An antibody Fv against a DUF5666 domain-containing protein from Corallococcus

A tyrosine stands out from a strand of our target, offering a binder both an aromatic ring to lean on and a hydroxyl to pair with. The target is a DUF5666 domain-containing protein from Corallococcus, or possibly one domain of it.

Here is the target sequence: MVDAIYTGMVYSVSSKEVVISDKGTHLPLEIGAGTRVLRDGKAISVTQLKEGEKVRAVVNLVGKSHTREIAVLTGAKARRAAGLR

And here is the starting Fv: VH: DVQLQESGPSLVKPSQTLSLTCSVTGDSVSSQQWSWIRKFPGNRLEYMGYVDYDGDTDYNPSLKSRISITRDTSKNQYYLDLNSVTTEDTATYYCANLIIGYWGQGTLVTVSA VL: DIVLTQSPATLSVTPGNSVSLSCRASQSVGKYLHWYQQKSHESPRLLIKYASKLRSGIPSRFSGSGSGTDFTLSINSVETEDFGMYFCQQSGKKVNTFGGGTKLEIK

Modelled complex:
Amino acid sequence: MVDAIYTGMVYSVSSKEVVISDKGTHLPLEIGAGTRVLRDGKAISVTQLKEGEKVRAVVNLVGKSHTREIAVLTGAKARRAAGLR
Amino acid sequence: DVQLQESGPSLVKPSQTLSLTCSVTGDSVSSQQWSWIRKFPGNRLEYMGYVDYDGDTDYNPSLKSRISITRDTSKNQYYLDLNSVTTEDTATYYCANLIIGYWGQGTLVTVSA
Amino acid sequence: DIVLTQSPATLSVTPGNSVSLSCRASQSVGKYLHWYQQKSHESPRLLIKYASKLRSGIPSRFSGSGSGTDFTLSINSVETEDFGMYFCQQSGKKVNTFGGGTKLEIK
């Protein structure tokens, strides 16, 4: 129902958790079977994320938070996709 | 492979501005978060601040308005300016990416009349 | 600011023996505690991130444990290349802080 969107840098990666960091604030994201991880619009495994990569995460906030998607942002394409000016 | 290299003067007089450059190779300055850290005589480390991937900065409050961290994406460099230095600012200065854990070799800056 | 207290200040060990280094935070930092090695005239080298995650290229004899305020770096069967300074660093609060270090030296 309600999704939150977070932008940050990949801080830590495991098969069950991705921590992202923005402005010194850390956000641990639970990785489940339904979580999509994308680079350049293509699916990748969560363990292919690298620390320091800029990402956009979509988190469903209904009940227990669940990560729907983590997409790697790169260059000008990432800025346009994230709505940054 | 990411490499960081500090450069700048090794001696600065009190009341002047300490200015250092970090040259980054193997990654883009515009895609990561880049920090300055200093190590005082006696091995105490102090985090000074960072510039992040969108150009925003965050500074240690202990340095207040004396510090400025900037970048030049066309040169793939970022910079430290520390104003109004005193002998207490004598330290080895490191550039670093604290997320990935890469540090430069450090450069000793002495503040002395 | 979060104070990180490392103990012991100096640890003398014969190669082949195992050791544990302690880092205690003045307030909880969750798992946002990291371990570095710094040998003389070298850059700090990140060994362990996020309390227990071993960095790529770091020997498996290194391990980290703990959360909250009490953290341990363990070295199973110390080798001669392991001597040097070890620092903890926290990033759980906005102002990053570092421990005072533990010197690991040959007995």
């Amino acid at each position: 129902m309600v999704d939150a969107i977070y932008t940050g840098m990949v801080y830590s990666v495991s098969s069950k958790e991705v921590v992202i960091s923005d402005k010194g604030t850390h956000l641990p994201l639970e990785i489940g079977a339904g979580t999509r991880v994308l680079r350049d619009g293509k699916a990748i495994s969560v363990t292919q994320l690298k620390e320091g990569e800029k990402v956009r995460a979509v988190v469903n906030l209904v009940g227990k938070s669940h990560t729907r998607e983590i997409a790697v942002l790169t260059g000008a394409k990432a800025r346009r996709a994230a709505g940054l000016r | 492979d990411v490499q960081l290299q500090e450069s700048g003067p090794s001696l600065v007089k009190p009341s002047q501005t300490l200015s250092l450059t970090c040259s980054v190779t193997g990654d883009s300055v515009s895609s990561q978060q880049w920090s300055w850290i200093r190590k005082f005589p006696g091995n105490r480390l102090e985090y000074m601040g960072y510039v992040d991937y969108d150009g925003d900065t965050d500074y240690n409050p202990s340095l207040k308005s004396r510090i400025s961290i900037t970048r030049d994406t066309s040169k793939n460099q970022y910079y430290l300016d520390l104003n109004s230095v005193t002998t207490e600012d004598t330290a080895t200065y490191y550039c670093a990416n604290l997320i990935i854990g890469y540090w430069g070799q450090g450069t000793l800056v002495t503040v002395s009349a | 600011d979060i104070v990180l207290t490392q103990s012991p200040a100096t640890l003398s060990v014969t190669p082949g023996n195992s050791v544990s280094l302690s880092c205690r935070a003045s307030q909880s930092v969750g798992k946002y505690l990291h371990w570095y090695q710094q040998k003389s005239h070298e850059s700090p080298r990140l060994l362990i991130k996020y309390a227990s995650k071993l960095r790529s290229g770091i020997p498996s004899r290194f391990s980290g444990s703990g959360s909250g305020t009490d953290f341990t770096l363990s070295i199973n069967s110390v080798e001669t290349e392991d001597f040097g300074m070890y620092f903890c660093q926290q990033s759980g609060k906005k102002v990053n802080t570092f421990g005072g270090g533990t010197k690991l030296e040959i007995k």

All the structures and changes in binding we will discuss came from computation, not experiment. Numbering runs sequentially along each chain. Binder residues carry VH or VL, and residues without that label belong to the target.

That tyrosine is Y11, and in the starting model VH I99 and VL Y32, H34, K49 and S91 surrounded it. Elsewhere, CDR-H2 faced D22 and K23, while VL K49 and R55 paired with E51. Each round was compared with the parent sequence, meaning the best design up to that point.

In the first round, binding to the target, given VH I99L, was predicted to drop sharply. The isoleucine, in CDR-H3, had rested against M9 and Y11, and the variant could not be placed reliably. Leucine merely moves a branch of the side chain, so the contacts offer little explanation.

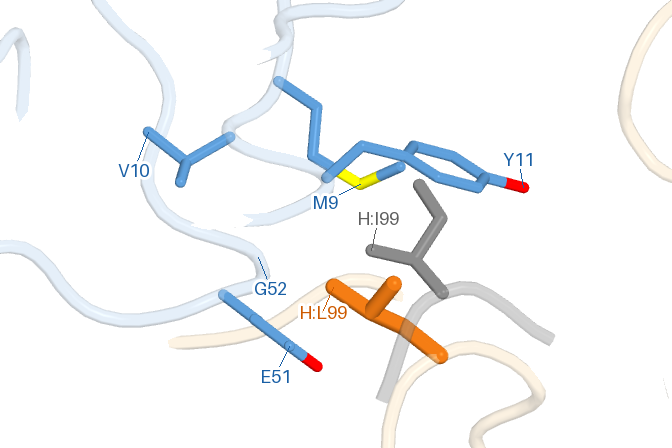
VH I99L is shown near M9 and Y11, with the old side chain gray, the new one orange and target residues blue. Dashes in these pictures mark polar contacts in a single prediction; only those that persist from model to model count as bonds in the text.

Round two modified the binder through VL Y32H, and its predicted affinity fell steeply. This CDR-L1 tyrosine had lain against Y11, V19 and H26. No dependable model emerged, but a smaller, more polar ring may cover that patch poorly.

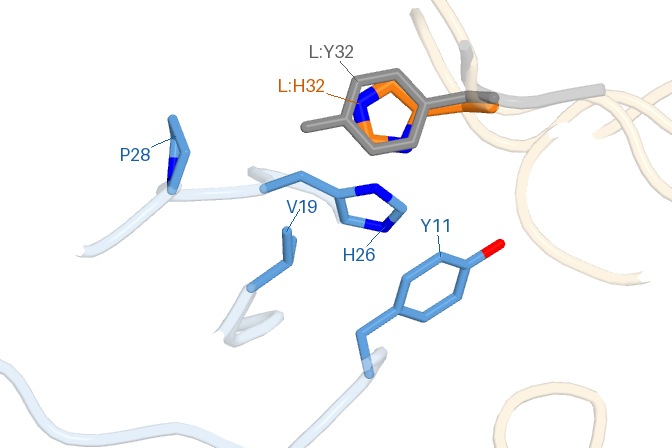
VL Y32H is shown with Y11, V19, H26 and P28.

Once VL Y32S was introduced in round three, the Fv became a weaker binder in the prediction, again with an uncertain placement. Losing the ring presumably left the same patch uncovered, although size cannot explain why serine suffered less than histidine.

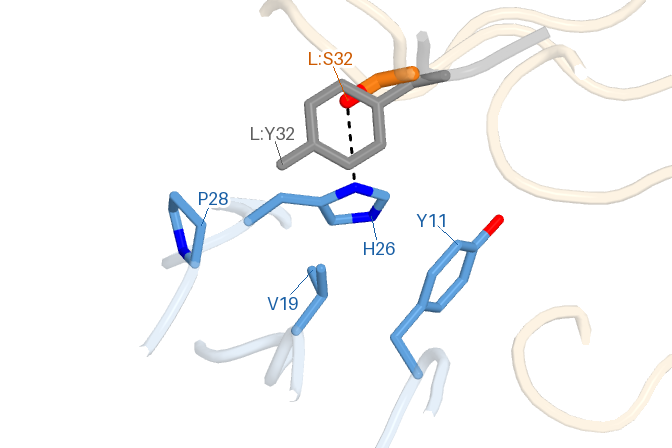
VL Y32S is shown beside Y11, V19 and H26.

In round four, predicted binding, given VH D56S, rose. The CDR-H2 aspartate had formed a salt bridge with K23, which the serine only grazed. However, VH Y50 and D52 gained hydrogen bonds to the K23 backbone, and VH Y53 reached A81. Removing a charge may have let this acidic loop settle better near D22. This variant became the parent sequence.

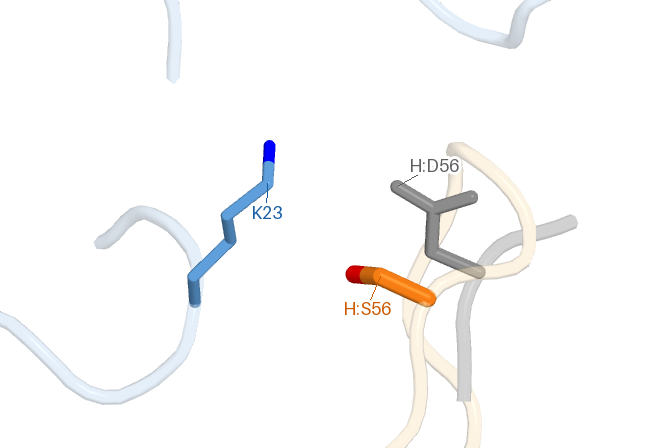
VH D56S is shown next to K23.

Round five changed the binder through VH Q32N and VL Y32F, and computed affinity fell. The shorter asparagine in CDR-H1 kept the hydrogen bond to the G52 backbone but gave up packing against M9 and G52. Phenylalanine retained the tyrosine's partners. That points toward the asparagine, though the pair cannot be separated.

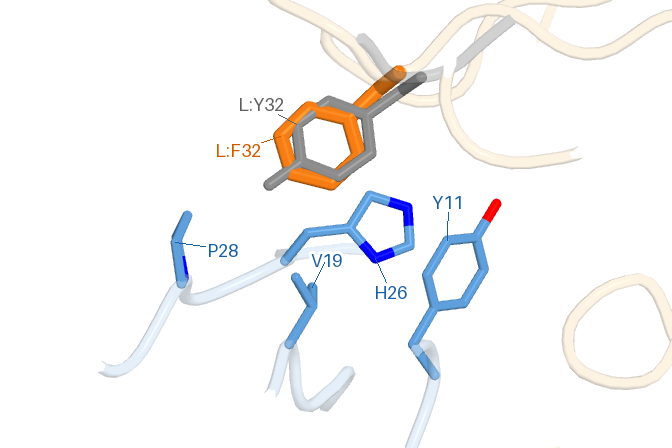
VL Y32F is shown against Y11, V19 and H26.

With VH I99L introduced into the new parent sequence in round six, the Fv was predicted to bind neither more tightly nor more weakly. Leucine kept M9 and Y11 and added S21. Gains elsewhere, including a hydrogen bond from VH S56 to K23, came with losses, including the VL R55 salt bridge. Leucine could evidently fit, but isoleucine stayed.

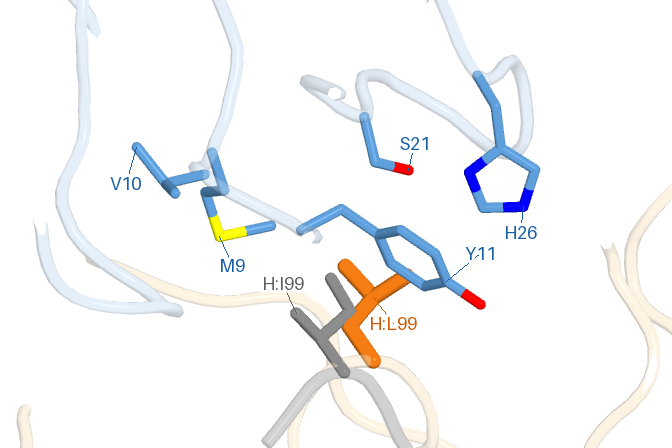
VH I99L is shown with M9, Y11 and S21.

In round seven, modelled binding, given VL S91E, stayed level. The CDR-L3 serine had hydrogen-bonded to Y11 and H26, whereas the longer glutamate hardly reached either. New packing of VH Y53 on A82 and VL Y50 on Y11 may have compensated. The substitution was not kept.

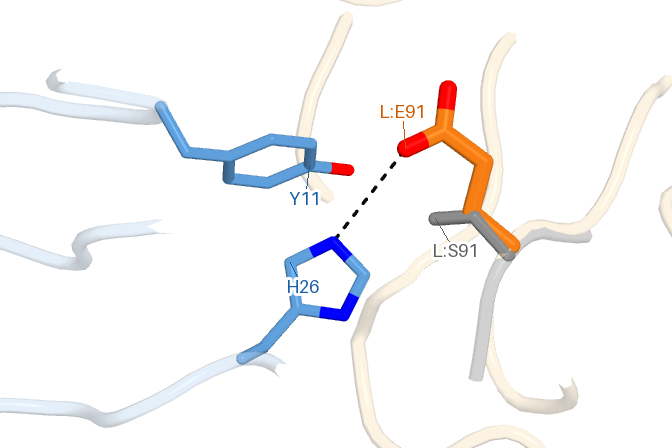
VL S91E is shown near Y11 and H26.

Round eight brought in VH Q32N and VH D54W, and expected affinity fell steeply. The glutamine had engaged M9 and G52, while the CDR-H2 aspartate had paired with K23 and touched A82. Shortening one or enlarging the other could have hurt, but without a trustworthy model we cannot assign the loss.

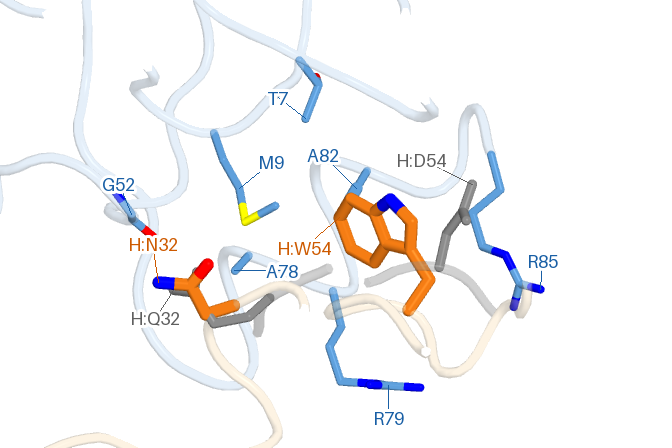
VH D54W and VH Q32N are shown with target residues including M9, G52 and A82.

Once VH D54R was introduced in round nine, the Fv became a tighter binder in the prediction. Arginine exchanged the salt bridge with K23 for one with D22 and kept the contact with A82, which VH Y53 now shared. VH Y50 let go of K23, and VH S30 lost a backbone hydrogen bond to K54. A positive charge probably suited D22 better, especially with the acidic VH D52 nearby. This became the parent sequence.

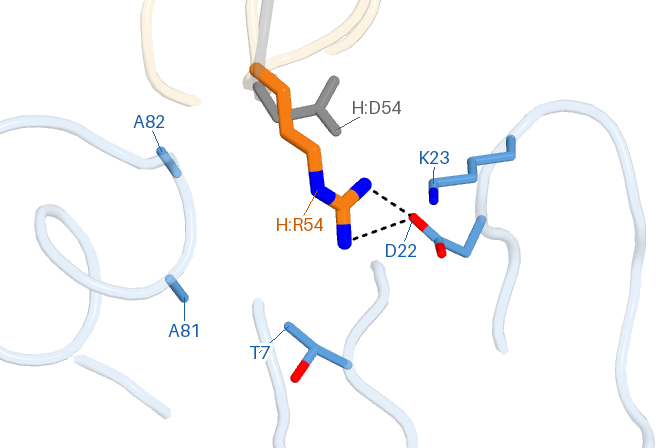
VH D54R is shown with D22, K23 and A82.

In round ten, binding, given VH R54N, was computed to drop. Asparagine still touched A82, and VH Y50 regained K23, but the D22 salt bridge vanished and VH D52 sat close to the like charge of D22. This supported the idea that the positive charge mattered, and arginine remained.

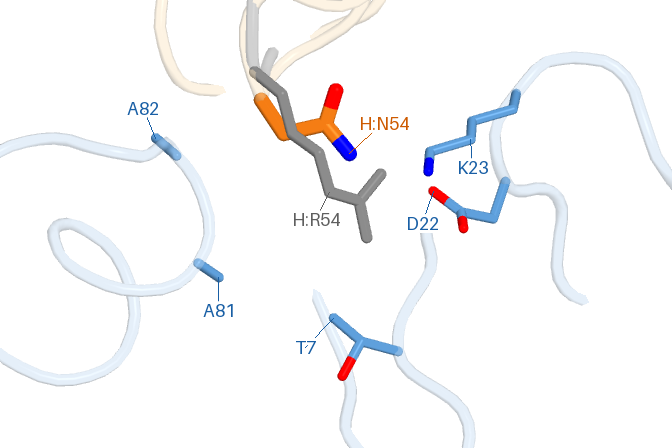
VH R54N is shown near D22, K23 and A82.

Round eleven altered the binder through VH Q32D, and predicted affinity fell a long way, with no credible arrangement of the complex. Glutamine had lain against M9 and G52 and hydrogen-bonded to the G52 backbone. Aspartate is shorter and has no amide to donate a hydrogen bond, which may explain the loss.

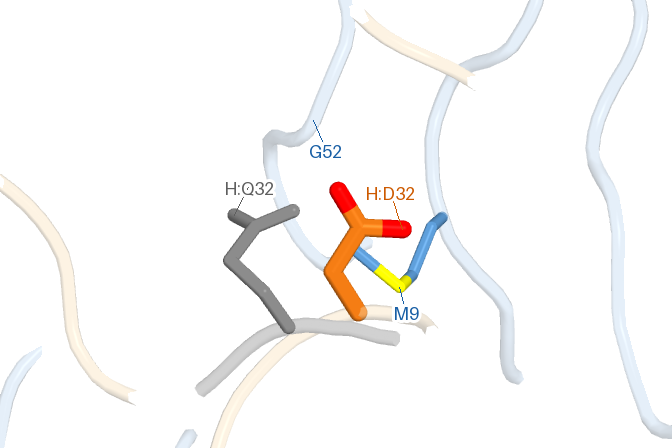
VH Q32D is shown near M9 and G52, laid onto the pose of the parent sequence.

With VL R55E in round twelve, the Fv became a much weaker binder in the calculation. This CDR-L2 arginine had formed a salt bridge with E51. The variant's placement was unreliable, but setting one glutamate opposite another would be expected to turn attraction into repulsion.

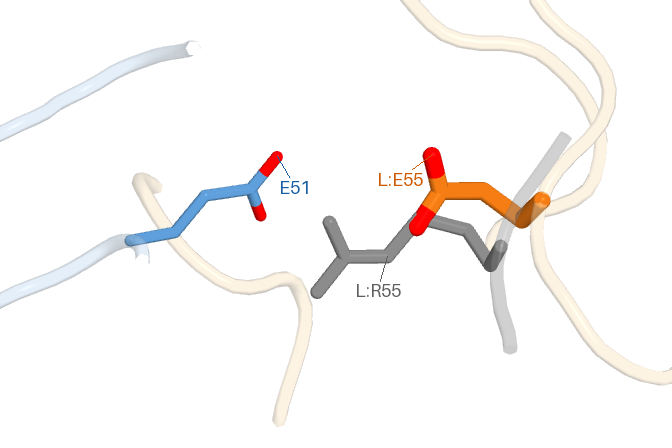
VL R55E is shown with E51.

In round thirteen, predicted binding, given VH S30T and VL K49L, dropped sharply, leaving no convincing model. The CDR-H1 serine had only brushed K54 and L84. The framework lysine had packed against Y11 and E51, hydrogen-bonded to the Y11 backbone and paired with the charge of E51. Leucine can do neither polar job, making it the likelier cause, though it was not tested alone.

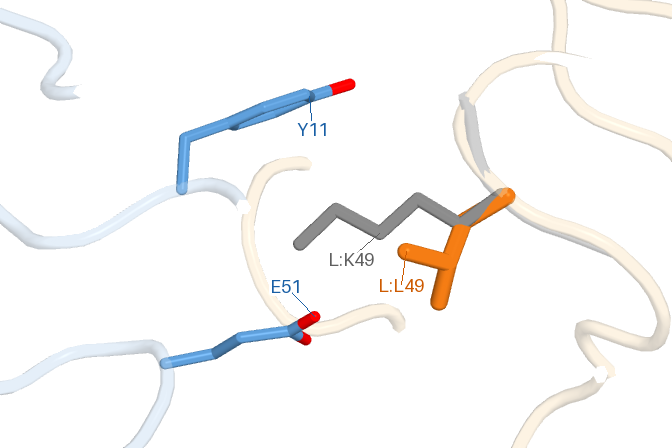
VL K49L is shown near Y11 and E51, laid onto the pose of the parent sequence.

Round fourteen modified the binder through VH S31Y and VL Y32F, and computed affinity fell heavily, with the placement unresolved. The serine in CDR-H1 had been in faint contact with M9 and K54, where a tyrosine might be crowded. Phenylalanine had preserved its ring contacts in round five, but either substitution could have contributed here.

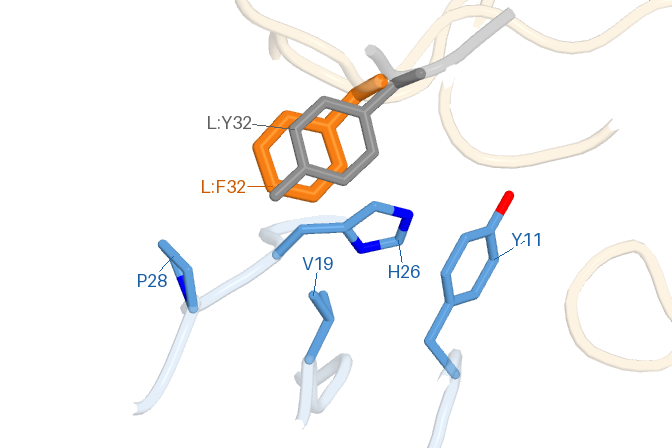
VL Y32F is shown with Y11, V19, H26 and P28.

Once VH S30D and VL S91D were introduced in round fifteen, the Fv was predicted to be a tighter binder. VH D30 settled against L84. VL D91 kept the hydrogen bond to Y11 and added packing against it, while bonding to H26 only through its own backbone. VH Q33 also took over from VH Q32 against M9. Aspartate may fit beside Y11 better than the longer glutamate did, but neither substitution can claim the gain alone. Both entered the parent sequence.

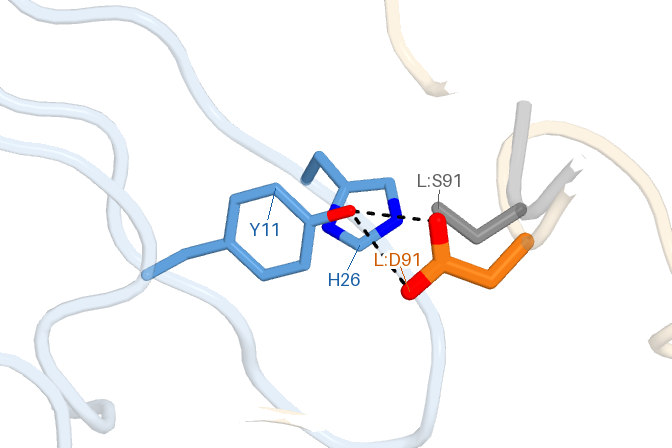
VL S91D is shown beside Y11 and H26.

In round sixteen, modelled binding, given VH I99L once more, stayed level. Leucine held M9 and Y11 and also touched E51. As in round six, an extra contact brought no clear advantage, so isoleucine was retained.

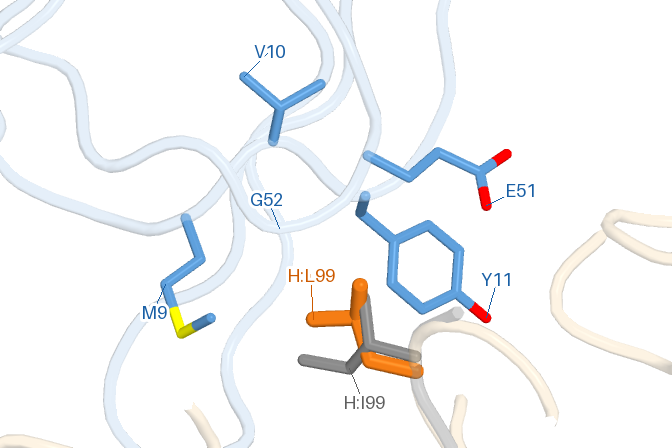
VH I99L is shown with M9, Y11 and E51.

Round seventeen changed the binder through VH I99L and VL G92A, and predicted affinity held steady. Leucine made the same contacts as in the previous round. The CDR-L3 glycine had skimmed H26, and alanine merely skimmed G24 as well. VL Y50 gained Y11, while other contacts with M9, G24 and V19 slipped away. The extra methyl seemed to add little, and neither substitution was kept.

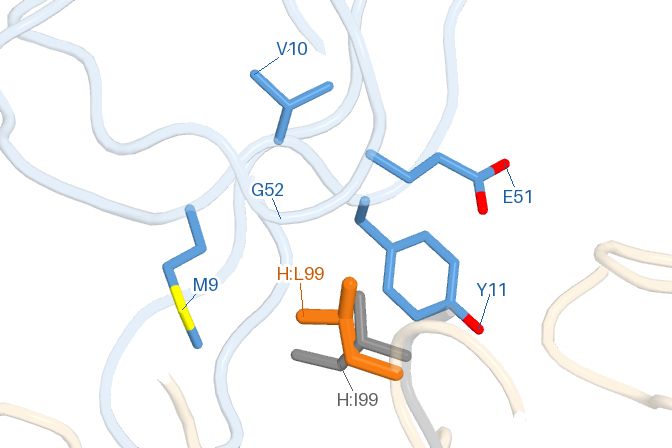
VH I99L is shown among M9, V10, Y11, E51 and G52.

The best design overall was therefore the one from round fifteen, carrying VH S30D, VH D54R, VH D56S and VL S91D. It was predicted to bind far better than the starting Fv, and its interface was modelled with confidence.

Here is its sequence: VH: DVQLQESGPSLVKPSQTLSLTCSVTGDSVDSQQWSWIRKFPGNRLEYMGYVDYRGSTDYNPSLKSRISITRDTSKNQYYLDLNSVTTEDTATYYCANLIIGYWGQGTLVTVSA VL: DIVLTQSPATLSVTPGNSVSLSCRASQSVGKYLHWYQQKSHESPRLLIKYASKLRSGIPSRFSGSGSGTDFTLSINSVETEDFGMYFCQQDGKKVNTFGGGTKLEIK

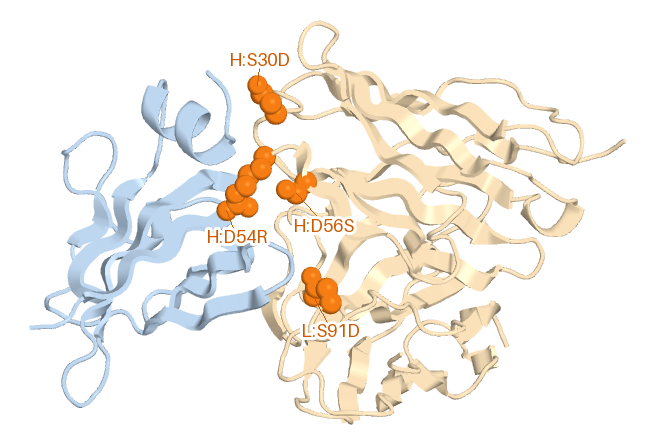
The final complex is shown with the target pale blue, the binder pale orange and the side chains that differ from the start as orange spheres.

So what does this target want? The predictions favor enclosing Y11 with a large aromatic ring at VL 32, polar partners at VL H34 and D91, and a branched hydrophobic residue at VH 99. Isoleucine served there, while leucine matched it in later backgrounds but did badly in the first. Near E51 they favor the positive charges of VL K49 and R55, and at G52 the long, neutral amide of VH Q32.

Opposite D22 and K23, they favor a less acidic CDR-H2, with arginine at VH 54 and a small, neutral serine at VH 56, even at the cost of salt bridges to K23. Aspartate at VH 30, against L84, was favored only in company with VL D91. The predictions argue against shrinking the ring at VL 32, shortening VH Q32, removing the positive charge at VH 54 or placing an acid opposite E51. Bulky residues at VH 31 and 54 and leucine at VL 49 also deserve caution, although each was seen only alongside another substitution.